# A minibinder against a LytTR-type domain from Larkinella

The target, an HTH LytTR-type domain-containing protein from Larkinella, possibly a single domain of it: MESTLVTHLSGWGNYTRIHYADGKEKVVCRTLKRALAKTPFSHFIRIHRKTAVNPFFVARIRWPANAQAGSARCIIKGSASPGGQSLTVSRRRIALVRRQFDQYHHVADGHS

The starting binder, 64 residues long: PSEADYRKARKIVKAFIRELEKILKQKDEDDEVDIDEALREFLKRNGLSDEASFRLAKEVLREQ

Structure prediction before any mutation:
């Protein structure tokens, strides 16, 4: 399975739902943690307990002004919905997620 | 869709999830199940083969 058309993964008990850019879904018999441990999803970024995103499908992240201001919002490219799909970055993961996305900005083009 | 339409869709999706879990228990770790195909077949078996029914069920399933 190639991950280039997959925008994000959702944990669902002992299963993982695979979300495609065209709105289609598949499910595999792996926990989110196990799905992220190997190809083709090992480069996905876990933004929430039950959510990981393909960094190449992230249009932008809206960061809170400070830690008390709430959670961050991860905006997905190519969503079937107008204005894009918005996914929650849990508050406790914001610092780690910011560091992980900085790596992609360095590799991809260095812009934020 | 009315409140009654959503209530019916939630019941149908709940039944679909039970069937999907039975299917998944028979699958190996690397197997994939196409949710869209499975949902359409399930809805068809329950007399709901129209696109409006599918779109409503997908919306409800996404909330799960």
């Amino acid at each position: 399975m190639e991950s280039t058309l997959v925008t994000h993964l959702s944990g669902w008990g002992n299963y993982t739902r695979i979300h495609y850019a065209d709105g289609k879904e598949k499910v595999v018999c792996r926990t989110l943690k196990r799905a992220l441990a190997k190809t083709p999803f090992s480069h996905f970024i876990r933004i929430h307990r039950k959510t990981a995103v393909n960094p190449f499908f992230v249009a932008r992240i809206r960061w809170p002004a400070n830690a008390q201001a709430g959670s961050a919002r991860c905006i997905i490219k190519g969503s079937a919905s107008p204005g894009g799909q918005s996914l929650t970055v849990s508050r406790r993961r914001i610092a780690l997620v910011r560091r992980q996305f900085d790596q992609y900005h360095h590799v991809a083009d260095g812009h934020s | 869709p009315s409140e009654a339409d959503y209530r019916k869709a939630r019941k149908i999706v709940k039944a679909f999830i039970r069937e999907l879990e039975k299917i998944l228990k028979q699958k190996d770790e690397d197997d994939e199940v196409d949710i869209d195909e499975a949902l359409r077949e399930f809805l068809k078996r329950n007399g709901l083969s129209d696109e409006a029914s599918f779109r409503l069920a997908k919306e409800v399933l996404r909330e799960q």

The site is a patch of target strands bearing Trp12, Tyr15, Arg17 and the stretch from Gly23 to Val28, which continues into a loop at Cys29 and Arg30. The binder's first helix lies against the two aromatic residues, its following loop and the start of its second helix run along target residues 24–28, and its third helix reaches target Arg17, Gly23 and Glu25.

All structures and outcomes here are computed predictions, and no binding has been measured. Each mutant is made from, and compared with, the reference, meaning the best design so far. Changes are always in the binder.

## Mutant 1

The changes are p.Glu29Ala, p.Asp34Glu, p.Ile35Phe and p.Asp36Ala. Glu29 forms salt bridges with target Arg30 and Arg34, while Asp34 grazes target Glu25 and Lys26. Ile35 rests against target residues 25–27 and Asp36 against target Lys24, and both hydrogen-bond to the target Glu25 backbone.

The mutant ranks far worse and cannot be placed reliably on the target. Disruption of the strand contacts is plausible, but no single change can be blamed.

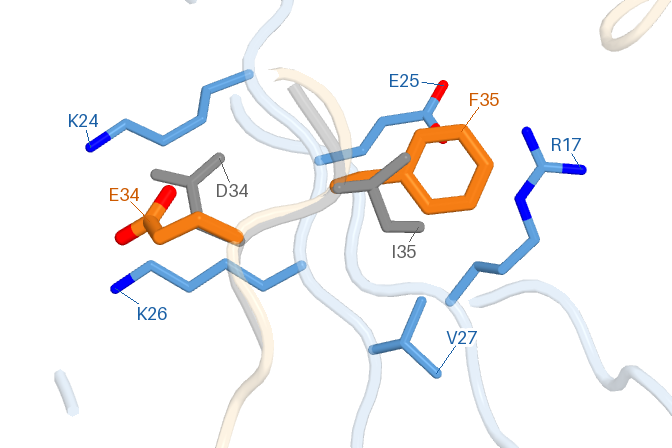
Changes p.Ile35Phe and p.Asp34Glu near target Arg17 and residues 24–27, with old side chains gray, new ones orange and target residues blue. Here and below, any dashes link polar atoms that lie close in one sampled model; the text follows the consensus of the predictions, so the two can differ.

## Mutant 2

Alone, p.Glu29Gly removes the loop side chain that pairs with target Arg30 and Arg34.

Predicted binding is essentially unchanged, and the reference stays. Gly29 only brushes target residues 28–30. The salt bridges apparently add little, as is common where water competes for exposed charges.

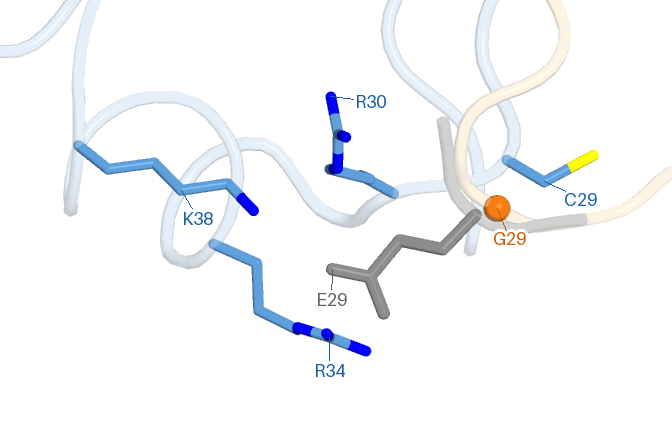
Position 29 in p.Glu29Gly, with target Cys29, Arg30, Arg34 and Lys38.

## Mutant 3

The change p.Glu21Lys reverses a charge on the first helix, where Glu21 makes glancing contact with target Tyr15.

This mutant ranks better and becomes the reference. Lys21 touches the tyrosine just as lightly, so the contacts do not explain the gain.

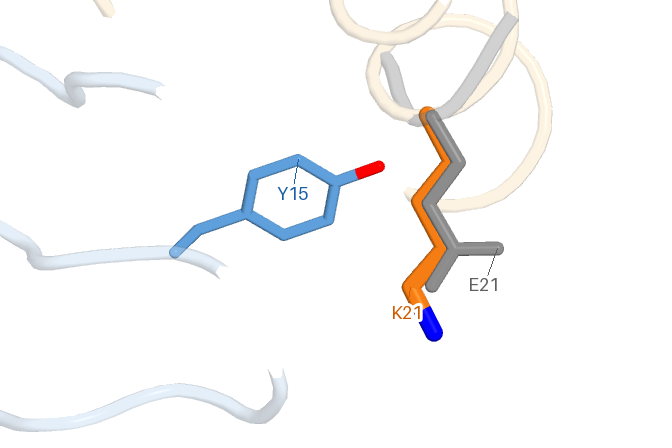
The p.Glu21Lys change beside target Tyr15.

## Mutant 4

Two loop acids are replaced by p.Glu32Ala and p.Asp34Ser. Glu32 lies against target Lys26 and Val28, forming a salt bridge with the lysine; Asp34 skims target Glu25 and Lys26.

The pair is predicted to be beneficial and is carried forward. Ala32 retains only contact with target Lys26, Ser34 remains peripheral, and binder Val33 loses its packing against target Val27 while keeping their backbone hydrogen bond. Less negative charge near target Glu25 may help, although neither change is tested alone.

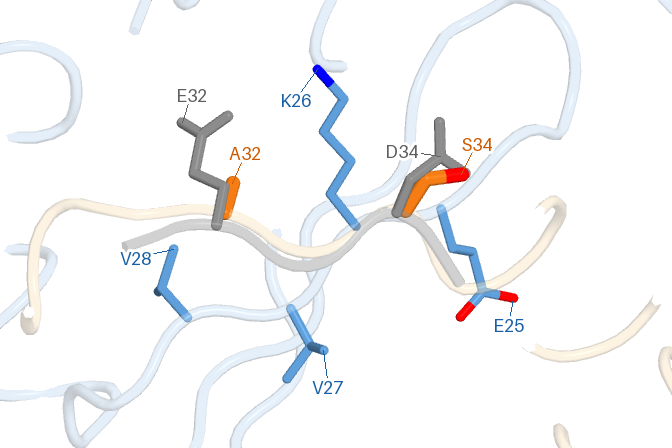
Changes p.Glu32Ala and p.Asp34Ser alongside target residues 25–28.

## Mutant 5

This mutant combines p.Ile17Phe, p.Asp31Val, p.Val33Glu and p.Asp36Tyr. Ile17 leans on target Trp12, Asp31 grazes target Val27 and Val28, Val33 pairs with the target Val27 backbone, and Asp36 engages target Lys24 and Glu25.

Predicted binding is much weaker, with no dependable arrangement of the complex. Added bulk at 17 or 36, or a charge beside target Val27, could each be responsible.

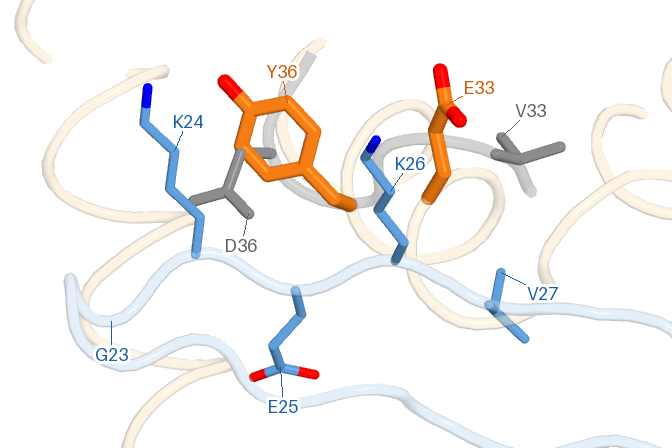
Changes p.Val33Glu and p.Asp36Tyr laid onto the earlier design's pose, with target residues 23–27.

## Mutant 6

Here the changes are p.Leu20Val, p.Lys21Leu, p.Ile35Met and p.Lys58Ser. Leu20 contacts target Trp12 and Val27, Lys21 now rests on target Tyr15, and Ile35 lines the strand. Lys58 hydrogen-bonds to the target Gly23 backbone and pairs with target Glu25.

The combination is predicted to be strongly deleterious. Met35 preserves the isoleucine's contacts and Leu21 reaches both target aromatics, but Val20 hardly reaches target Trp12 and Ser58 loses hold of the target. The shortened side chains at 20 and 58 are reasonable suspects.

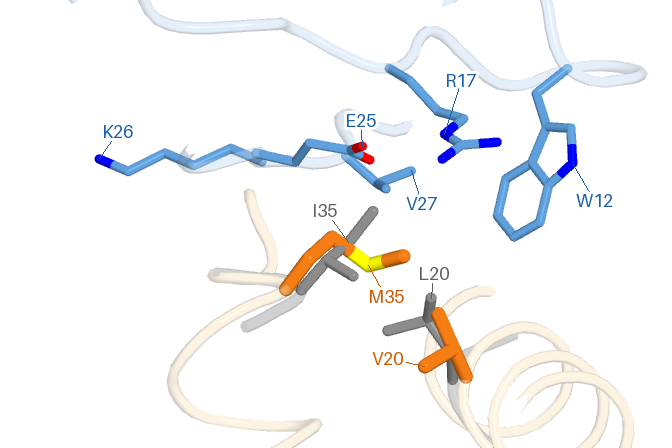
Changes p.Ile35Met and p.Leu20Val with target Trp12, Arg17 and residues 25–27.

## Mutant 7

The change p.Glu29Gly is repeated in the present reference, where Glu29 lies against target Arg30 and forms a salt bridge with target Arg34.

The effect is predicted to be neutral, so it is not adopted. The Gly29 backbone hydrogen-bonds to target Arg30, perhaps offsetting the lost bridge and the lost contact between binder Leu24 and target Cys29.

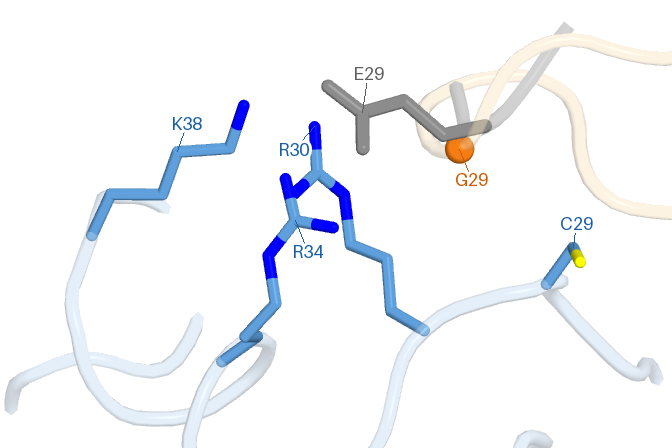
The p.Glu29Gly change facing target Cys29, Arg30, Arg34 and Lys38.

## Mutant 8

The changes p.Lys21Tyr, p.Glu29Gln, p.Ser34Lys and p.Gln64Leu are made together. Lys21 touches target Tyr15, Glu29 meets target Arg30 and Arg34, Ser34 brushes target Glu25 and Lys26, and the Gln64 backbone hydrogen-bonds to target Trp12.

A much weaker binder is expected, and its position on the target is uncertain. Since glycine is tolerated at 29, losing that charge is unlikely to be the whole cause.

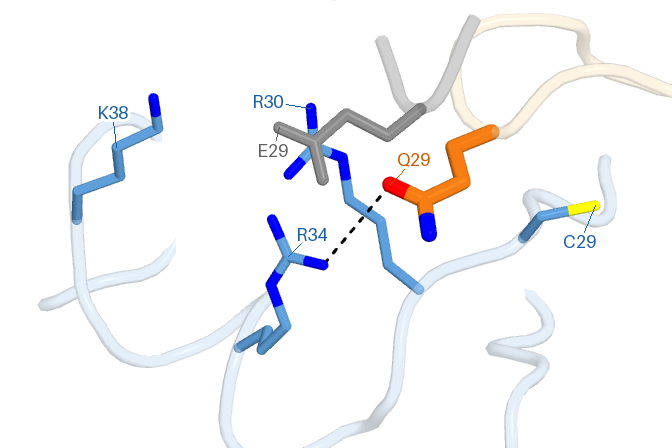
The p.Glu29Gln change near target Cys29, Arg30, Arg34 and Lys38.

## Mutant 9

This mutant carries p.Glu29Ala, p.Asp31Tyr, p.Ser34Asp and p.Lys58Arg. Glu29 meets the target loop's Arg30 and nearby Arg34, Asp31 and Ser34 skim the strand, and Lys58 holds target Gly23 and Glu25.

It ranks far worse. Ala29 still touches target Arg30, Tyr31 stays peripheral, and Asp34 gains a salt bridge with target Lys24. Arg58 disengages, with binder Arg62 taking over its partners. Binder Asp36 loses its strand contacts and binder Leu24 leaves target Cys29, losses that the new salt bridges seemingly cannot offset.

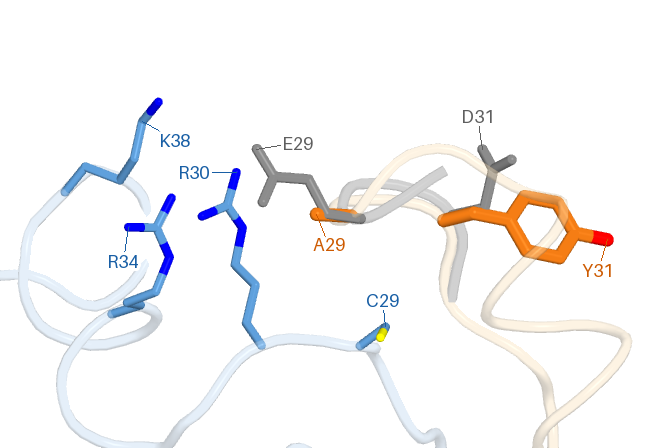
Changes p.Glu29Ala and p.Asp31Tyr with target Cys29, Arg30, Arg34 and Lys38.

## Mutant 10

Neighbouring residues change in p.Ser34Gly and p.Ile35Trp. Ser34 lightly touches target Glu25 and Lys26, while Ile35 sits against target residues 25–27.

Predicted binding is sharply reduced. Trp35 keeps the backbone hydrogen bond and reaches target Trp12 and Arg17, and binder Arg62 pairs with target Glu25. However, contact with target Lys26 is lost at 35, binder Asp36 lets go, and binder Leu24 leaves target Cys29. The large ring, or the flexible glycine before it, may unsettle this segment.

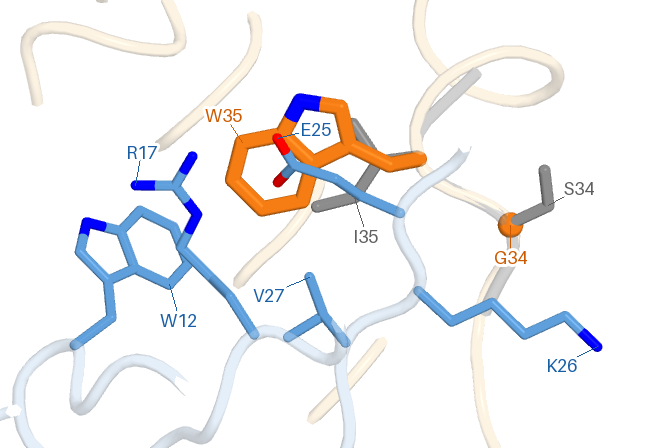
Changes p.Ile35Trp and p.Ser34Gly amid target Trp12, Arg17 and residues 25–27.

## Mutant 11

The changes are p.Glu29Tyr and p.Asp36Asn. Glu29 contacts target Arg30 and Arg34; Asp36 contacts target Lys24 and the target Glu25 backbone.

The mutant ranks far worse, and no convincing complex emerges. Asparagine resembles aspartate in shape but lacks its charge, which may matter here, although the bulky Tyr29 could also be at fault.

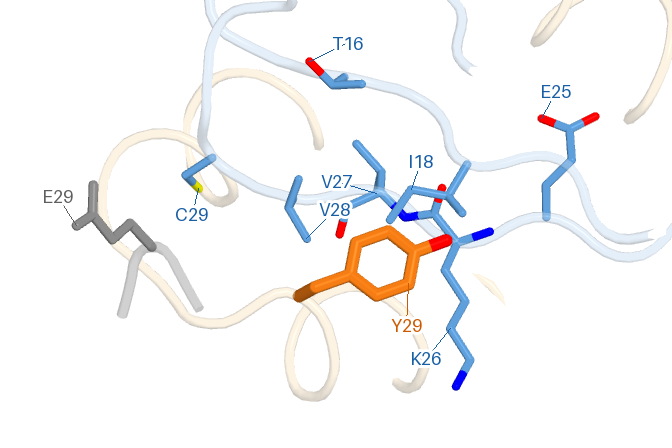
The p.Glu29Tyr change laid onto the earlier design's pose, with target Thr16, Ile18 and residues 25–29.

## Mutant 12

Now p.Leu24Ile accompanies p.Glu29Gly. Leu24 nestles among target Tyr15, Val27 and Cys29, and Glu29 reaches target Arg30 and Arg34.

Predicted binding is about the same, leaving the reference in place. Ile24 keeps the leucine's partners, suggesting that its exact branching matters little. The Gly29 backbone again bonds to target Arg30, and binder Arg62 picks up target Gly23 and Glu25.

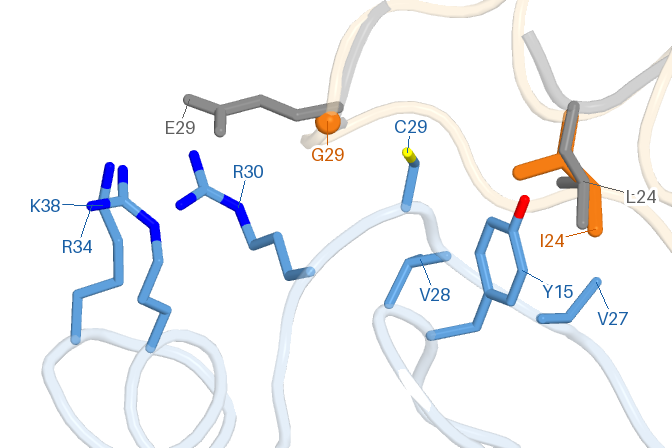
Changes p.Leu24Ile and p.Glu29Gly with target Tyr15, residues 27–30, Arg34 and Lys38.

## Mutant 13

The change p.Ser53Asn falls on the third helix, at a residue without lasting target contact.

It is predicted to be neutral and is not kept. Asn53 also stays clear of the target, and a new hydrogen bond from binder Arg62 to the target Gly23 backbone brings no evident benefit.

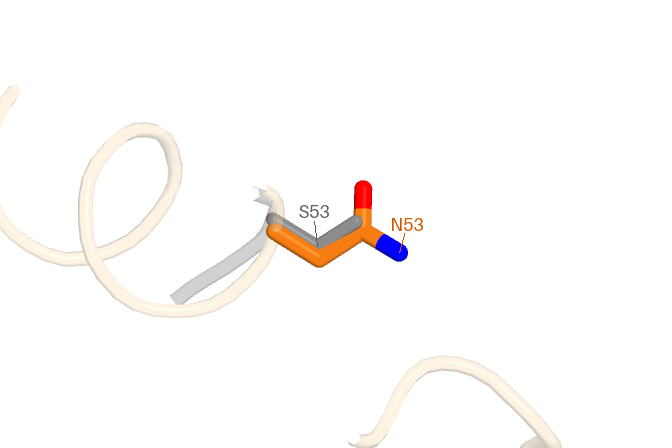
The p.Ser53Asn change, with no target residue close enough to be drawn.

## Mutant 14

The changes p.Ile35Asn and p.Lys58Asn affect two partners of target Glu25. Ile35 bonds to its backbone and covers target residues 25–27; Lys58 pairs with its charge and bonds to target Gly23.

Predicted binding is far weaker, and the binder finds no reliable placement. Asparagine probably replaces neither the nonpolar surface of isoleucine nor the reach and charge of lysine.

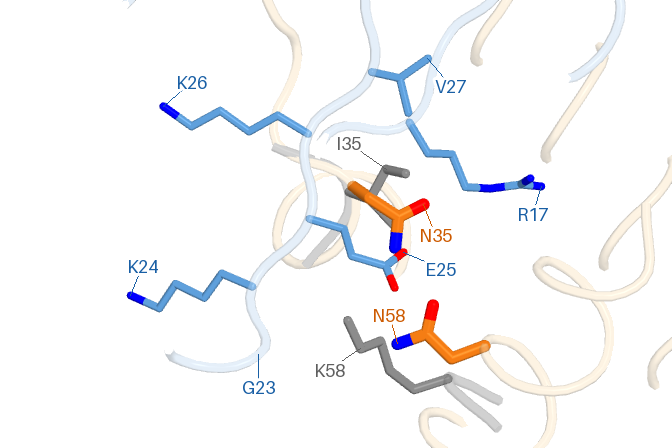
Changes p.Ile35Asn and p.Lys58Asn near target Arg17 and residues 23–27.

## Mutant 15

This mutant pairs p.Ile17Arg with p.Ala32Ile. Ile17 rests against target Trp12, and Ala32 against target Lys26.

The pair is predicted to be strongly deleterious. Ile32 adds contact with target Val28 and binder Arg62 engages target Gly23 and Glu25, but binder Leu20 loses target Val27. The binder's new Arg17 lies close to the target's own Arg17, so repulsion replacing a nonpolar contact is a likely cause.

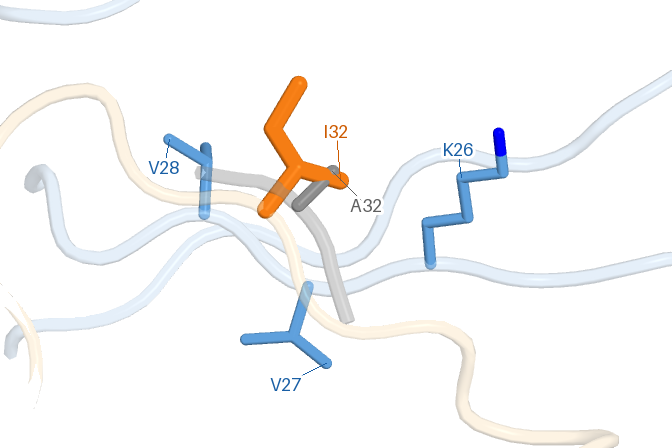
The p.Ala32Ile change beside target Lys26, Val27 and Val28.

## Mutant 16

The change p.Ala57Phe enlarges a third-helix residue that has no persistent contact with the target.

Predicted binding is unchanged, as is the reference. Phe57 does not engage the target either, so its extra nonpolar surface presumably goes unused at the interface.

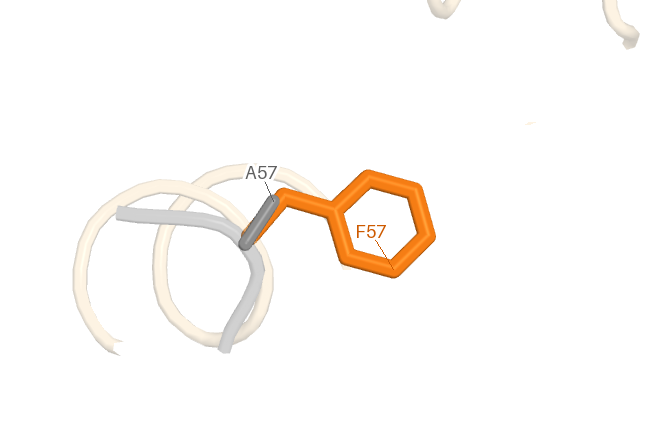
The p.Ala57Phe change, with no target residue near enough to be shown.

## Mutant 17

The changes are p.Ala15Val, p.Leu24Ala, p.Glu29Gly and p.Asp31Glu. Ala15 lies outside the interface, Leu24 touches target Tyr15, Val27 and Cys29, Glu29 meets target Arg30 and Arg34, and Asp31 grazes target Val27 and Val28.

A stronger binder is expected, and this mutant becomes the reference. Ala24 retains only target Tyr15, the Gly29 backbone bonds to target Arg30, and Val15 and Glu31 add no contacts. The binder Lys21 backbone now hydrogen-bonds to target Tyr15, and binder Lys25 reaches target Cys29. A smaller residue at 24 may let the helix settle closer, but the credit cannot be assigned to one change.

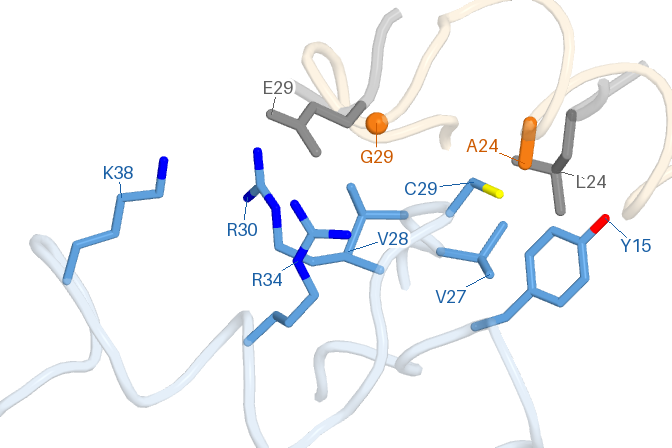
Changes p.Glu29Gly and p.Leu24Ala with target Tyr15, residues 27–30, Arg34 and Lys38.

## Mutant 18

On its own, p.Asp36Ala trims the residue that lies against target Lys24 and hydrogen-bonds to the target Glu25 backbone.

The mutant ranks far worse, with no trustworthy placement on the target. This isolates the importance of Asp36 and fits the outcomes of mutants 1, 5 and 11. Its carboxylate probably fixes the start of the second helix against the strand, next to a positive lysine.

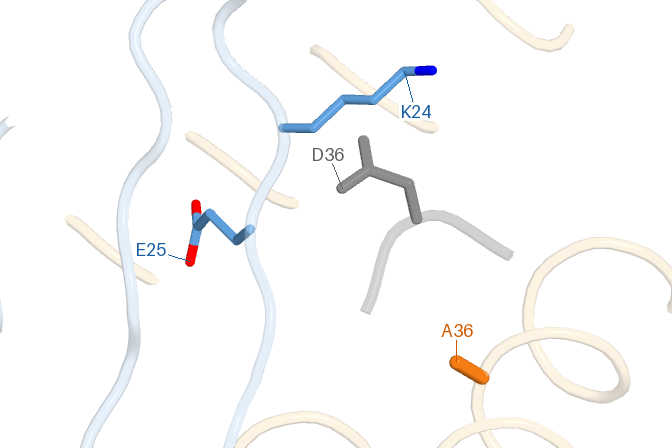
The p.Asp36Ala change laid onto the earlier design's pose, with target Lys24 and Glu25.

## Mutant 19

The changes p.Val33Ala and p.Ile35Leu alter residues whose backbones pair with target Val27 and Glu25, respectively. Ile35 also covers target residues 25–27.

Predicted binding is greatly reduced. Both backbone bonds survive and binder Ala24 gains target Val27, but Leu35 no longer touches target Lys26. The contacts hardly account for so large an effect. Valine and isoleucine are beta-branched and favor an extended backbone, so replacing them may weaken the pairing.

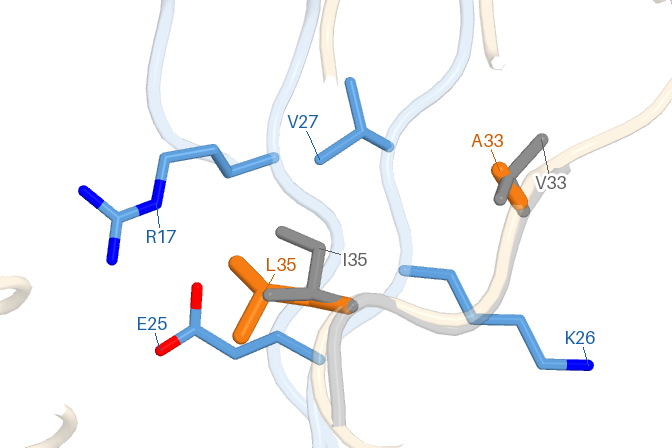
Changes p.Ile35Leu and p.Val33Ala against target Arg17 and residues 25–27.

## The final design

The best design is mutant 17: PSEADYRKARKIVKVFIRELKKIAKQKDGDEAVSIDEALREFLKRNGLSDEASFRLAKEVLREQ

It carries p.Ala15Val, p.Glu21Lys, p.Leu24Ala, p.Glu29Gly, p.Asp31Glu, p.Glu32Ala and p.Asp34Ser. It ranks far better than the start, and its interface is predicted with confidence.

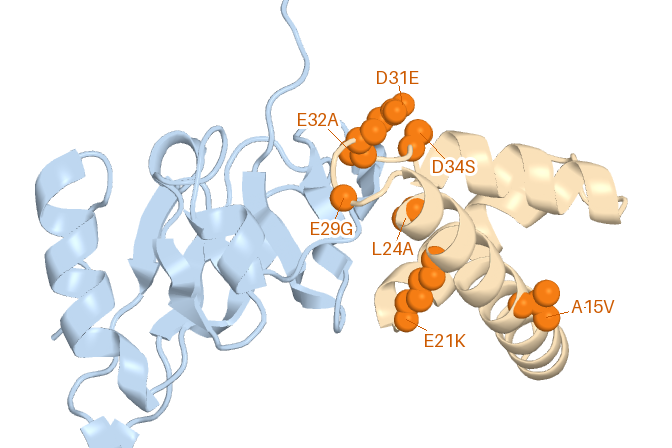
The whole final complex, with the target pale blue, the binder pale orange and side chains that differ from the start as orange spheres.

## What this target wants

The predictions favor a binder that pairs its backbone with target Glu25 and Val27, preferably through beta-branched residues such as Ile35 and Val33, and follows them with aspartate at 36. Asp36 has the firmest support. Every mutant replacing Ile35, Val33 or Lys58 also ranks far worse, though always with other changes present. Lys58 supplies a long, positive side chain for target Gly23 and Glu25, while binder Leu61 and Arg62 add hydrogen bonds to target Arg17 and Gly23.

On the first helix, the predictions favor nonpolar Ile17 and Leu20 against target Trp12, and lysine over glutamate at 21, beside target Tyr15. Small residues at binder positions 24, 29, 32 and 34 are compatible with the best predicted binding, and the original loop salt bridges appear dispensable.

The features to avoid, on this evidence, are loss of Asp36, a bulky or polar residue at 35, shorter side chains at 20 and 58, and positive charge near target Arg17. Changes away from the interface, at binder positions 53 and 57, bring no predicted gain.